# Fitting a minibinder to an aromatic, proline-rich surface of Vsr

How does a small helical protein hold on to a surface made largely of loops? This site on the archaeal DNA mismatch endonuclease Vsr mixes aromatic rings, aliphatic side chains and prolines with positively charged residues. A binder must cover the greasy parts without stranding polar groups away from water.

The target sequence is: MDRISPAERSKIMSKIKAKNTKAEIILRKELWKLGIRGYRIHYNIPGKPDIAFVSKKIAIFIDGDFWHGYLWKYKGMIPPRQYWQDKIEKNMLRDQRINTELKNMGWKVIRIWEHEVLNEMATVVNKLLREIQDRSEN

The starting minibinder, 79 residues long, is: MDEEEFLASLSSEERRVIRRIIDEQPPENPRDTMRLLIEEMPGRSAAELSDAVFFYFYRTGNFDAARVRELARLFKELQ

Folding the sequences together gives this model.
């Protein structure tokens, strides 16, 4: 099998199972094109944000529309089985807890919907640039 | 099972059947919609058909929550 330690194997499997969504890749490519550097991915803070500007303490999450409740809350689209509903509700509660934990640690939390990255990139970028500038002045 | 696993399990023919019955040639009432889906996808359970309908509306961006809920209710009656 492997010659790596159990801890190293667990870390590797976590990265393999971590969803590298189309939206995550597209946003990171756009940031690179704009020359925006100095962020980390998978930084070890609550929620392990998709993008972290560590020196500025900005944590960015890209939330899937289905699993993080966009369709439920804003479109009234409730999946038919309790199995789906329970997972979505658990994710929404976890998101709220993570937001609170990060804010208590001095982090600015920015959550972006998947569809916003895919369909409204200019708006997303403008928001992120404004937030980065604001933290630089403080 | 996650959303991607379920959707990957639907064949091209099954996806085409769903599109036809939901959008292209819908019956006048939801009970006939349910009946046709059952008839044309006989290898699927009522729960699977209910999921397939929901994810079809989601993936096509048709957020008709009332229609989704009514069809889910009808399929649930068969379970």
């Amino acid at each position: 099998m492997d010659r790596i330690s159990p801890a190293e194997r667990s870390k590797i499997m976590s990265k393999i199972k971590a969803k590298n969504t189309k939206a995550e890749i597209i946003l990171r490519k756009e940031l690179w094109k704009l020359g925006i550097r100095g962020y980390r991915i998978h930084y070890n803070i609550p929620g392990k944000p998709d993008i972290a500007f560590v020196s500025k303490k900005i944590a960015i999450f890209i939330d899937g529309d289905f699993w993080h409740g966009y369709l439920w809350k804003y479109k009234g689209m409730i999946p038919p089985r309790q199995y789906w509903q329970d997972k979505i509700e658990k994710n929404m509660l976890r998101d709220q807890r993570i937001n609170t934990e990060l804010k208590n640690m001095g982090w600015k939390v920015i959550r972006i919907w998947e569809h916003e990255v895919l369909n409204e990139m200019a708006t997303v970028v403008n928001k992120l640039l404004r937030e980065i500038q604001d933290r630089s002045e403080n | 099972m996650d959303e991607e696993e379920f959707l990957a399990s639907l064949s091209s023919e099954e996806r085409r059947v769903i599109r036809r019955i939901i959008d292209e040639q819908p019956p006048e009432n939801p009970r006939d919609t349910m009946r046709l889906l059952i008839e044309e996808m006989p290898g699927r359970s009522a729960a699977e058909l209910s999921d397939a309908v929901f994810f079809y509306f989601y993936r096509t961006g048709n957020f008709d929550a009332a229609r989704v809920r009514e069809l889910a209710r009808l399929f649930k009656e068969l379970q």

All structures and binding outcomes described here are computed rather than measured.

At the start, the binder's fourth helix supplies much of the interface. Its Phe54, Phe55 and Tyr58 gather around target Phe66, and its Asp51 forms a salt bridge with target Arg81. In the following loop, binder Phe63 lies against target Leu71, Lys75 and Met77. Each mutant is built on and compared with the current lead, the best design so far.

## Mutant 1

Glu3→Pro + Phe54→Tyr + Phe63→Tyr is expected to enhance affinity and becomes the current lead. Binder Pro3 keeps the contact with target Phe66 and adds target Trp67 and Trp84. Binder Tyr54 still covers target Phe66 and Met77 through Pro80, and now hydrogen-bonds to the Met77 backbone, while binder Tyr63 keeps its predecessor's neighbours.

Elsewhere, binder Met1 gains a backbone hydrogen bond to target Trp84 as binder Asp51 loses its own bond to that residue. The added packing and the Tyr54 hydroxyl are plausible contributors, but no substitution is tested alone.

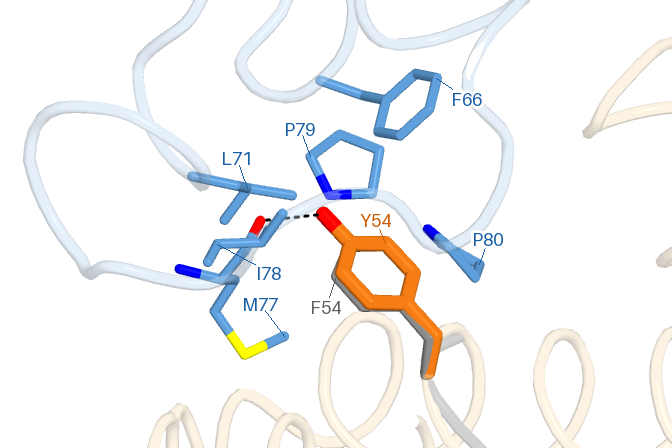
Phe54→Tyr is shown by target Phe66 and Met77 through Pro80, with the old binder laid onto the new pose, the old side chain gray, the new one orange and target residues blue. Only one of the repeated predictions is pictured each time, with dashes for its possible hydrogen bonds; the description keeps to bonds found in a majority of the models.

## Mutant 2

With Gly43→Asp + Tyr54→Met, predicted affinity falls sharply, and the lead stands. The binder cannot be placed reliably, so there are no new contacts to read. In the lead, Gly43 has no lasting contact with the target, whereas Tyr54 is central. Losing the ring and hydroxyl is the likelier cause, although replacing a loop glycine can also strain a fold.

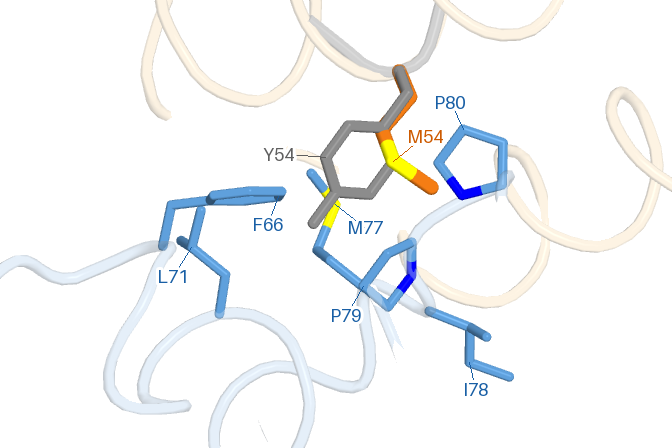
Tyr54→Met is overlaid on the earlier pose, beside target Phe66, Leu71 and Met77 through Pro80.

## Mutant 3

The pair Glu5→Asp + Tyr58→Ala is expected to enhance affinity, and both are carried forward. Binder Tyr58 rests on target Leu71, whereas Ala58 only grazes Leu71 and Met77. Binder position 5 gives up a faint contact with target Arg9.

The binder shifts, bringing its Tyr63 against target Tyr70 and drawing its first helix off target Ile12 and Ile16. Removing a bulky ring may let it settle better, but the contacts alone do not explain the gain.

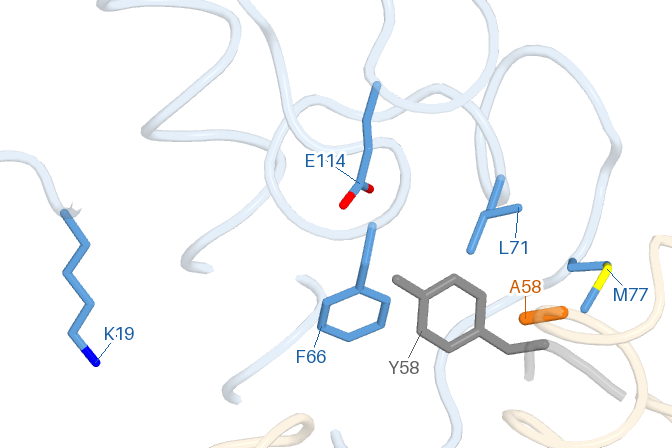
Tyr58→Ala is shown with target residues including Phe66, Leu71 and Met77.

## Mutant 4

Met1→Gly + Tyr54→Leu is expected to reduce affinity greatly, and no dependable complex emerges. The lead's Met1 only brushes target Tyr83 and Trp84, so suspicion falls on binder position 54. Leucine is hydrophobic, but it offers neither a flat ring nor a side-chain hydrogen bond to target Met77.

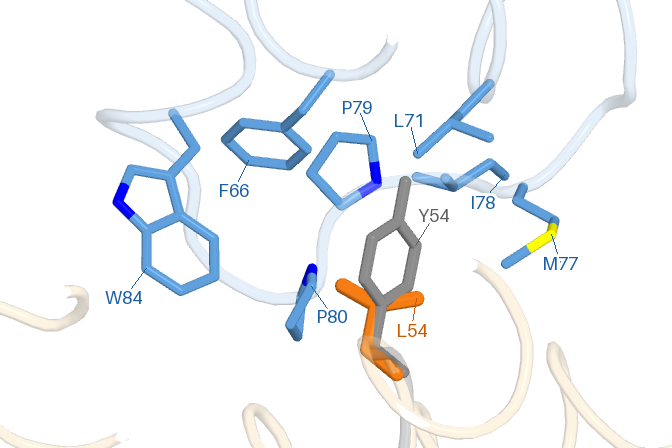
Tyr54→Leu is superimposed on the earlier pose near target Phe66, Met77 through Pro80 and Trp84.

## Mutant 5

A large loss of affinity is predicted for Tyr63→Ile + Ala65→Lys, whose placement is uncertain. In the lead, Tyr63 spans target Tyr70, Leu71, Lys75 and Met77, and Ala65, in the fifth helix, meets target Gly76. Isoleucine may fail to cover that patch, or the new lysine may be unwelcome near target Lys75.

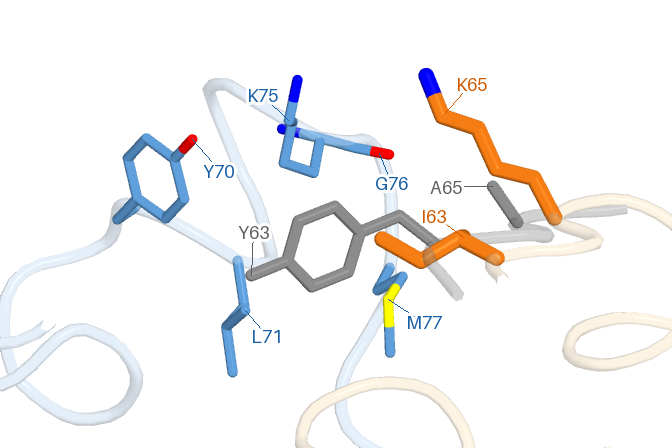
Tyr63→Ile + Ala65→Lys is laid onto the earlier pose with target Tyr70, Leu71, Lys75, Gly76 and Met77.

## Mutant 6

Combining Ile21→Leu + Tyr54→Ile is expected to reduce affinity severely, leaving no trustworthy binding geometry. Binder Ile21, in the second helix, makes no steady target contact, and its replacement is conservative. The loss more probably reflects position 54, where a branched side chain replaces the ring lying along the target loop.

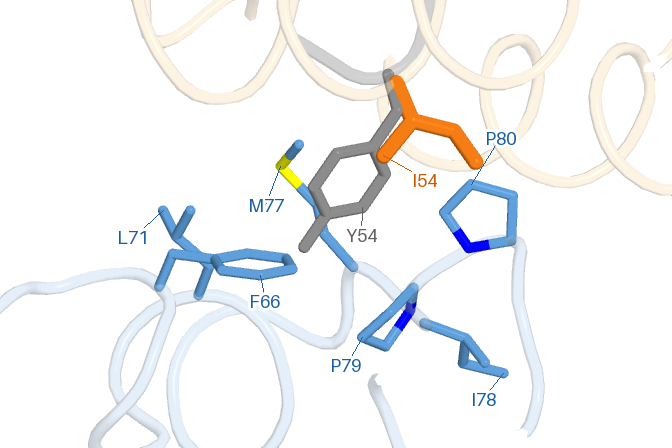
Tyr54→Ile appears on the earlier pose among target Phe66, Leu71 and Met77 through Pro80.

## Mutant 7

For Glu28→Lys + Tyr54→Met, computed affinity drops steeply and the complex is unresolved. Binder Glu28 is a loop residue with no regular target partner. Methionine at position 54 now fares badly with different companion substitutions, which strengthens the inference that losing the tyrosine is responsible.

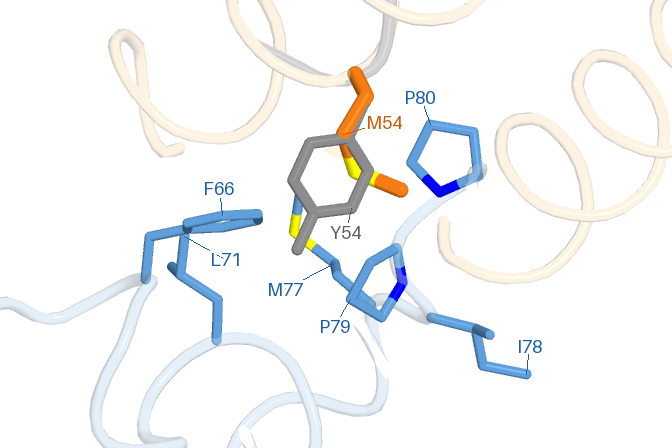
Tyr54→Met is placed on the earlier pose alongside target Phe66, Leu71 and Met77 through Pro80.

## Mutant 8

Glu48→Asp + Ala58→Met is expected to leave affinity about the same, so the lead is retained. Binder Asp48 turns a marginal contact with target Arg81 into a salt bridge, and binder Met58 reaches target Phe66 and Leu71. Meanwhile, binder Pro3 loses target Trp84 and binder Tyr63 loses target Tyr70. Gains and losses may cancel, and a salt bridge often adds little because both charges must shed water.

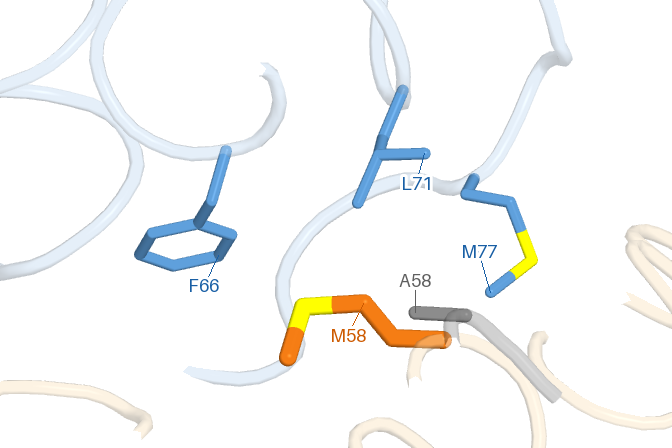
Ala58→Met is shown beside target Phe66, Leu71 and Met77.

## Mutant 9

Together, Tyr54→Lys + Tyr63→Glu are expected to reduce affinity drastically. The binder finds no convincing position. Both of the lead's rings cover largely nonpolar surface around target Met77, and burying charges there would probably be costly.

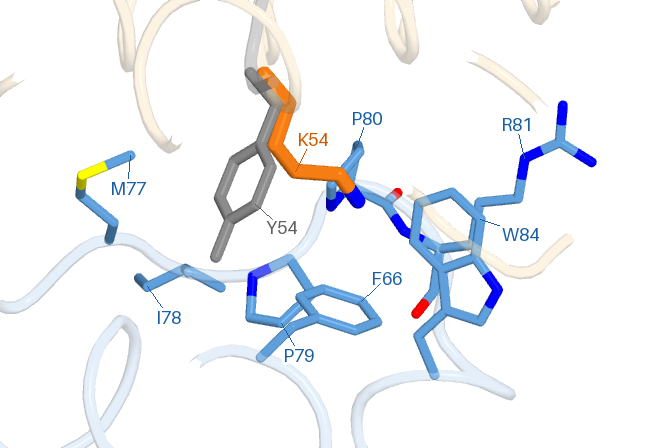
Tyr54→Lys is overlaid on the earlier pose with target Phe66, Met77 through Arg81 and Trp84.

## Mutant 10

Ser50→Trp + Tyr63→Leu has far lower predicted affinity than the current lead, with no reliable docking. Binder Ser50 sits at the edge of target Pro80, where tryptophan may be too large. Leucine also removes the binder ring that lies against target Tyr70 and Leu71, so either substitution could be responsible.

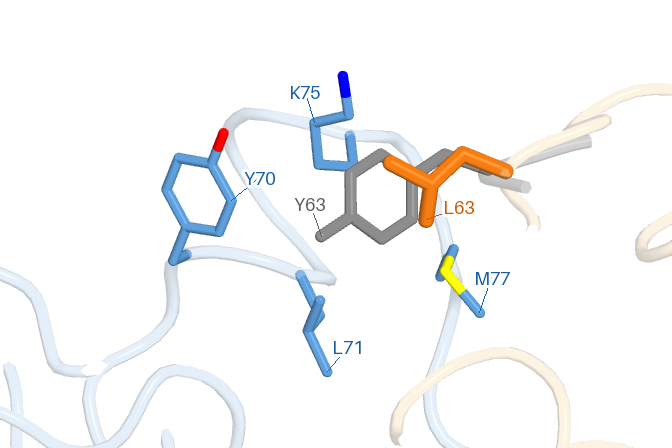
Tyr63→Leu is shown with target Tyr70, Leu71, Lys75 and Met77.

## Mutant 11

The mutant Met34→Ala + Tyr54→Glu is expected to reduce affinity greatly, and its interface cannot be defined. Binder Met34, in the third helix, has no persistent target contact. Glutamate at position 54 is the stronger suspect, since it would put a negative charge against nonpolar side chains and backbone carbonyls.

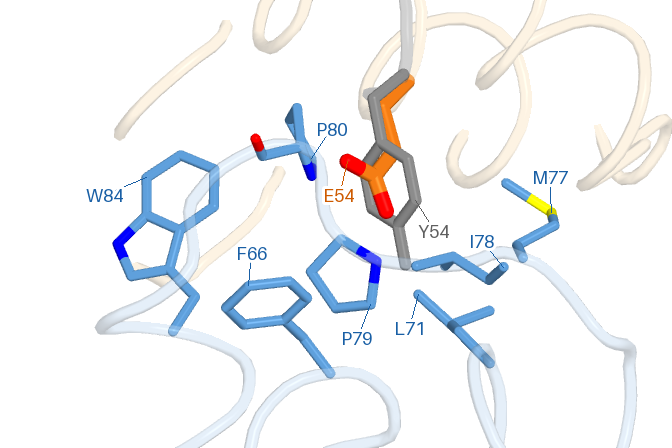
Tyr54→Glu is set on the earlier pose near target Phe66, Met77 through Pro80 and Trp84.

## Mutant 12

With Asp2→Ile + Phe55→Tyr + Tyr63→Glu, a steep reduction in affinity is expected, and no clear arrangement emerges. The lead's Asp2 has no stable partner, but its Phe55 nestles against target Phe66 and Trp84, where a hydroxyl may fit poorly. Trading the binder's Tyr63 ring for a charge is another plausible cause.

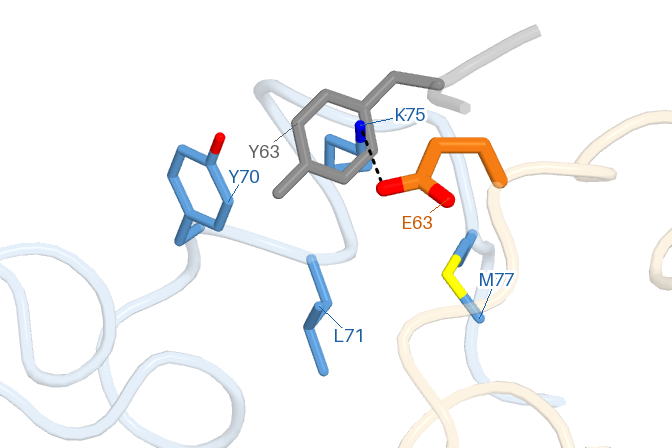
Tyr63→Glu appears beside target Tyr70, Leu71, Lys75 and Met77.

## Mutant 13

Asp51→Ala + Tyr63→Phe is expected to reduce affinity sharply, leaving the binder's position in doubt. Alanine cannot reproduce binder Asp51's salt bridge with target Arg81. Because the starting binder forms an interface with Phe63, the lost charge is the more likely explanation, though the Tyr63 hydroxyl could matter in this background.

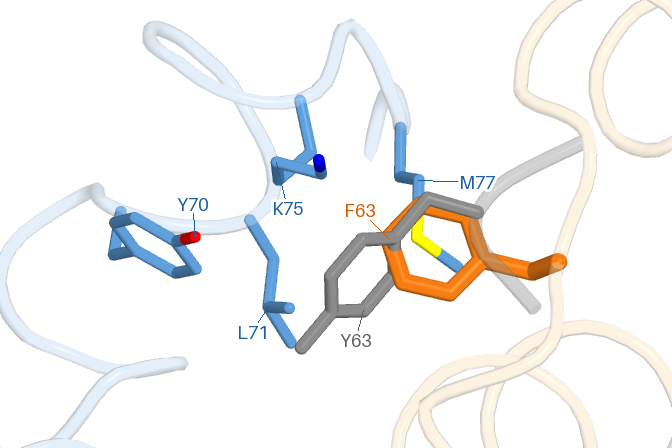
Tyr63→Phe is drawn among target Tyr70, Leu71, Lys75 and Met77.

## Mutant 14

Predicted affinity for Asp51→Gln + Phe57→Ile + Ala58→Met is far below the lead's, without a credible complex. Binder Phe57 only skims target Met77, and Met58 is tolerated in mutant 8. That points tentatively to binder position 51, where glutamine is polar but has no charge to pair with target Arg81.

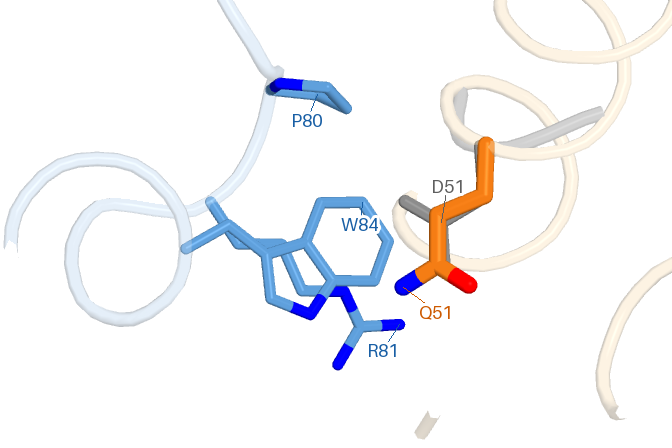
Asp51→Gln is laid onto the earlier pose by target Pro80, Arg81 and Trp84.

## Mutant 15

Met34→Ala + Ala47→Gln is expected to enhance affinity, and this mutant takes over as the current lead. Binder Ala47, in the fourth helix, hardly reaches target Arg81. Gln47 lies against it and hydrogen-bonds to the backbone of target Pro80.

Binder Ala58 now rests on target Leu71, and binder Ala65 and Val68 on target Met77, while contacts with target Tyr70 and Gly76 lapse. Binder position 34 stays out of the interface, so glutamine is the likelier contributor, although an indirect effect of Ala34 remains possible.

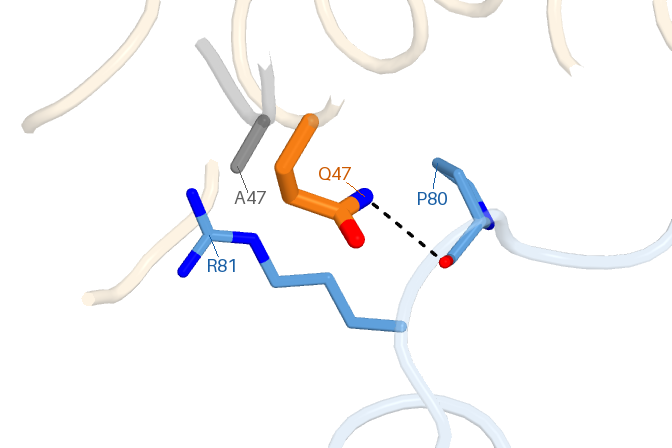
Ala47→Gln is shown with target Pro80 and Arg81.

## Mutant 16

The substitutions Tyr54→Trp + Phe55→Met are expected to reduce affinity and are not kept. Binder Trp54 retains the tyrosine's contacts, adding target Leu71 and a hydrogen bond to the backbone of target Ile78. Binder Met55, however, loses target Phe66 and scarcely meets Trp84, and binder Ala58 and Ala65 lose their packing.

The loss is milder than with nonaromatic replacements of Tyr54, consistent with a preference for a hydrogen-bonding ring. Its cause could be the missing Phe55 or the bulk of tryptophan.

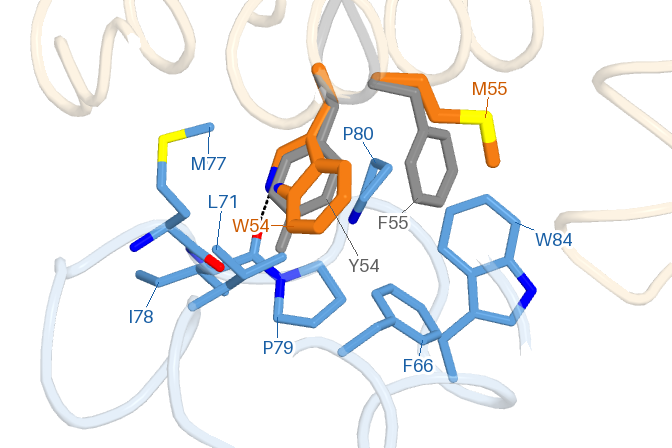
Tyr54→Trp + Phe55→Met is shown near target Phe66, Leu71, Met77 through Pro80 and Trp84, with the old binder laid onto the new pose.

## Mutant 17

For Gln47→Tyr + Ala58→Leu + Val68→Tyr, the expected reduction in affinity is large. Binder Tyr47 lacks the hydrogen bond to target Pro80 and only grazes Arg81, while binder Tyr68 leaves target Met77 for a slight touch on Pro80. Binder Leu58 reaches target Leu71 and Met77, but the pose moves and binder Tyr63 loses Leu71. The larger side chains may collectively push the interface out of register.

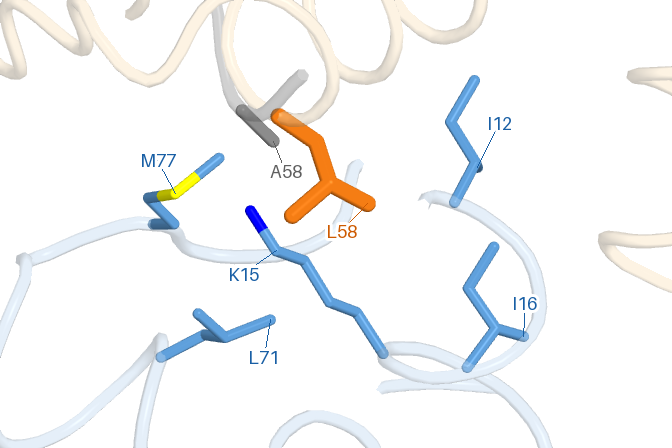
Ala58→Leu is shown with target residues including Leu71 and Met77, with the old binder overlaid on the new pose.

## Mutant 18

Ala58→Pro + Val68→Ser is expected to reduce affinity severely. These binder positions lose target Leu71 and Met77, respectively. The binder shifts to touch target Ile16 and Lys17, and its Tyr63 leaves target Leu71 and Lys75. Proline may distort the fourth helix because it lacks a backbone NH, and serine offers little nonpolar surface.

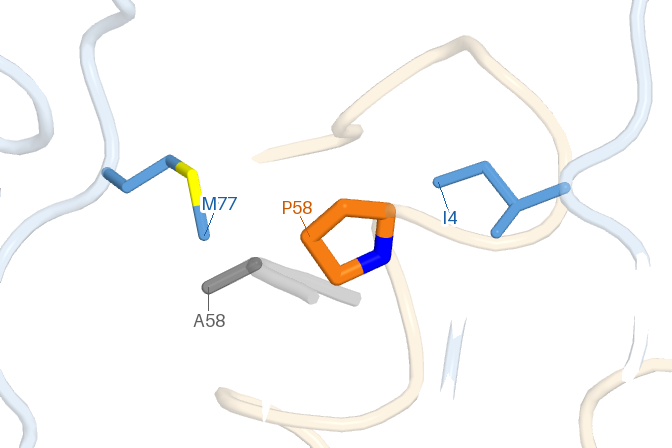
Ala58→Pro is drawn with target Ile4 and Met77, with the old binder superimposed on the new pose.

## Mutant 19

With Ala58→Phe + Ala65→Gln, modelled affinity is much reduced. Binder Phe58 keeps target Leu71, and binder Gln65 spreads over target Gly76 through Ile78, hydrogen-bonding to the Ile78 backbone. But the pose shifts, breaking the hydrogen bonds from binder Gln47 to target Pro80 and from binder Tyr54 to target Met77. The new contacts appear to come at the expense of more valuable ones.

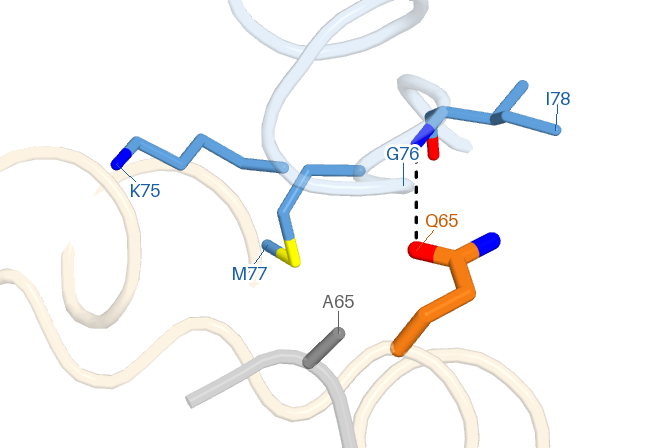
Ala65→Gln is shown beside target Lys75, Gly76, Met77 and Ile78.

## The resulting design

The best design is mutant 15, with predicted affinity far above that of the start. It carries Glu3→Pro + Glu5→Asp + Met34→Ala + Ala47→Gln + Phe54→Tyr + Tyr58→Ala + Phe63→Tyr.

Its sequence is: MDPEDFLASLSSEERRVIRRIIDEQPPENPRDTARLLIEEMPGRSAQELSDAVYFYFARTGNYDAARVRELARLFKELQ

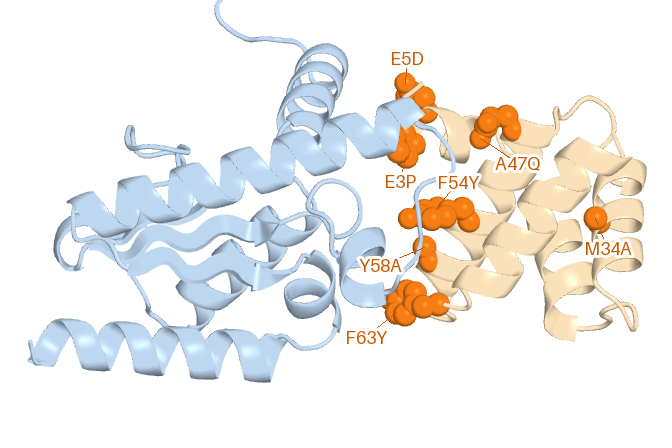
The whole final complex is shown with the target pale blue, the binder pale orange and side chains that differ from the start as orange spheres.

## What this target wants from a binder

The predictions favor aromatic coverage of the target's nonpolar surface, supported by hydrogen bonds to its loop backbone. Every mutant combines substitutions, so preferences at single positions remain inferences.

Binder position 54 has the strongest case, favoring a tyrosine that covers target Phe66 and Met77 through Pro80 and bonds to the Met77 backbone. Flanking it, the favored binder has Phe55 against target Phe66 and Trp84, and Tyr63 against target Leu71, Lys75 and Met77. Its Asp51 supplies a negative charge for target Arg81, and its Gln47 reaches the backbone of target Pro80. Compact nonpolar residues at binder positions 3, 58, 65 and 68 complete the fit, with methionine apparently tolerated at 58.

The predictions disfavor nonaromatic residues at binder positions 54 and 63, loss of the charge at 51, proline at 58, and combinations of bulky substitutions that gain local contacts while displacing the established backbone hydrogen bonds.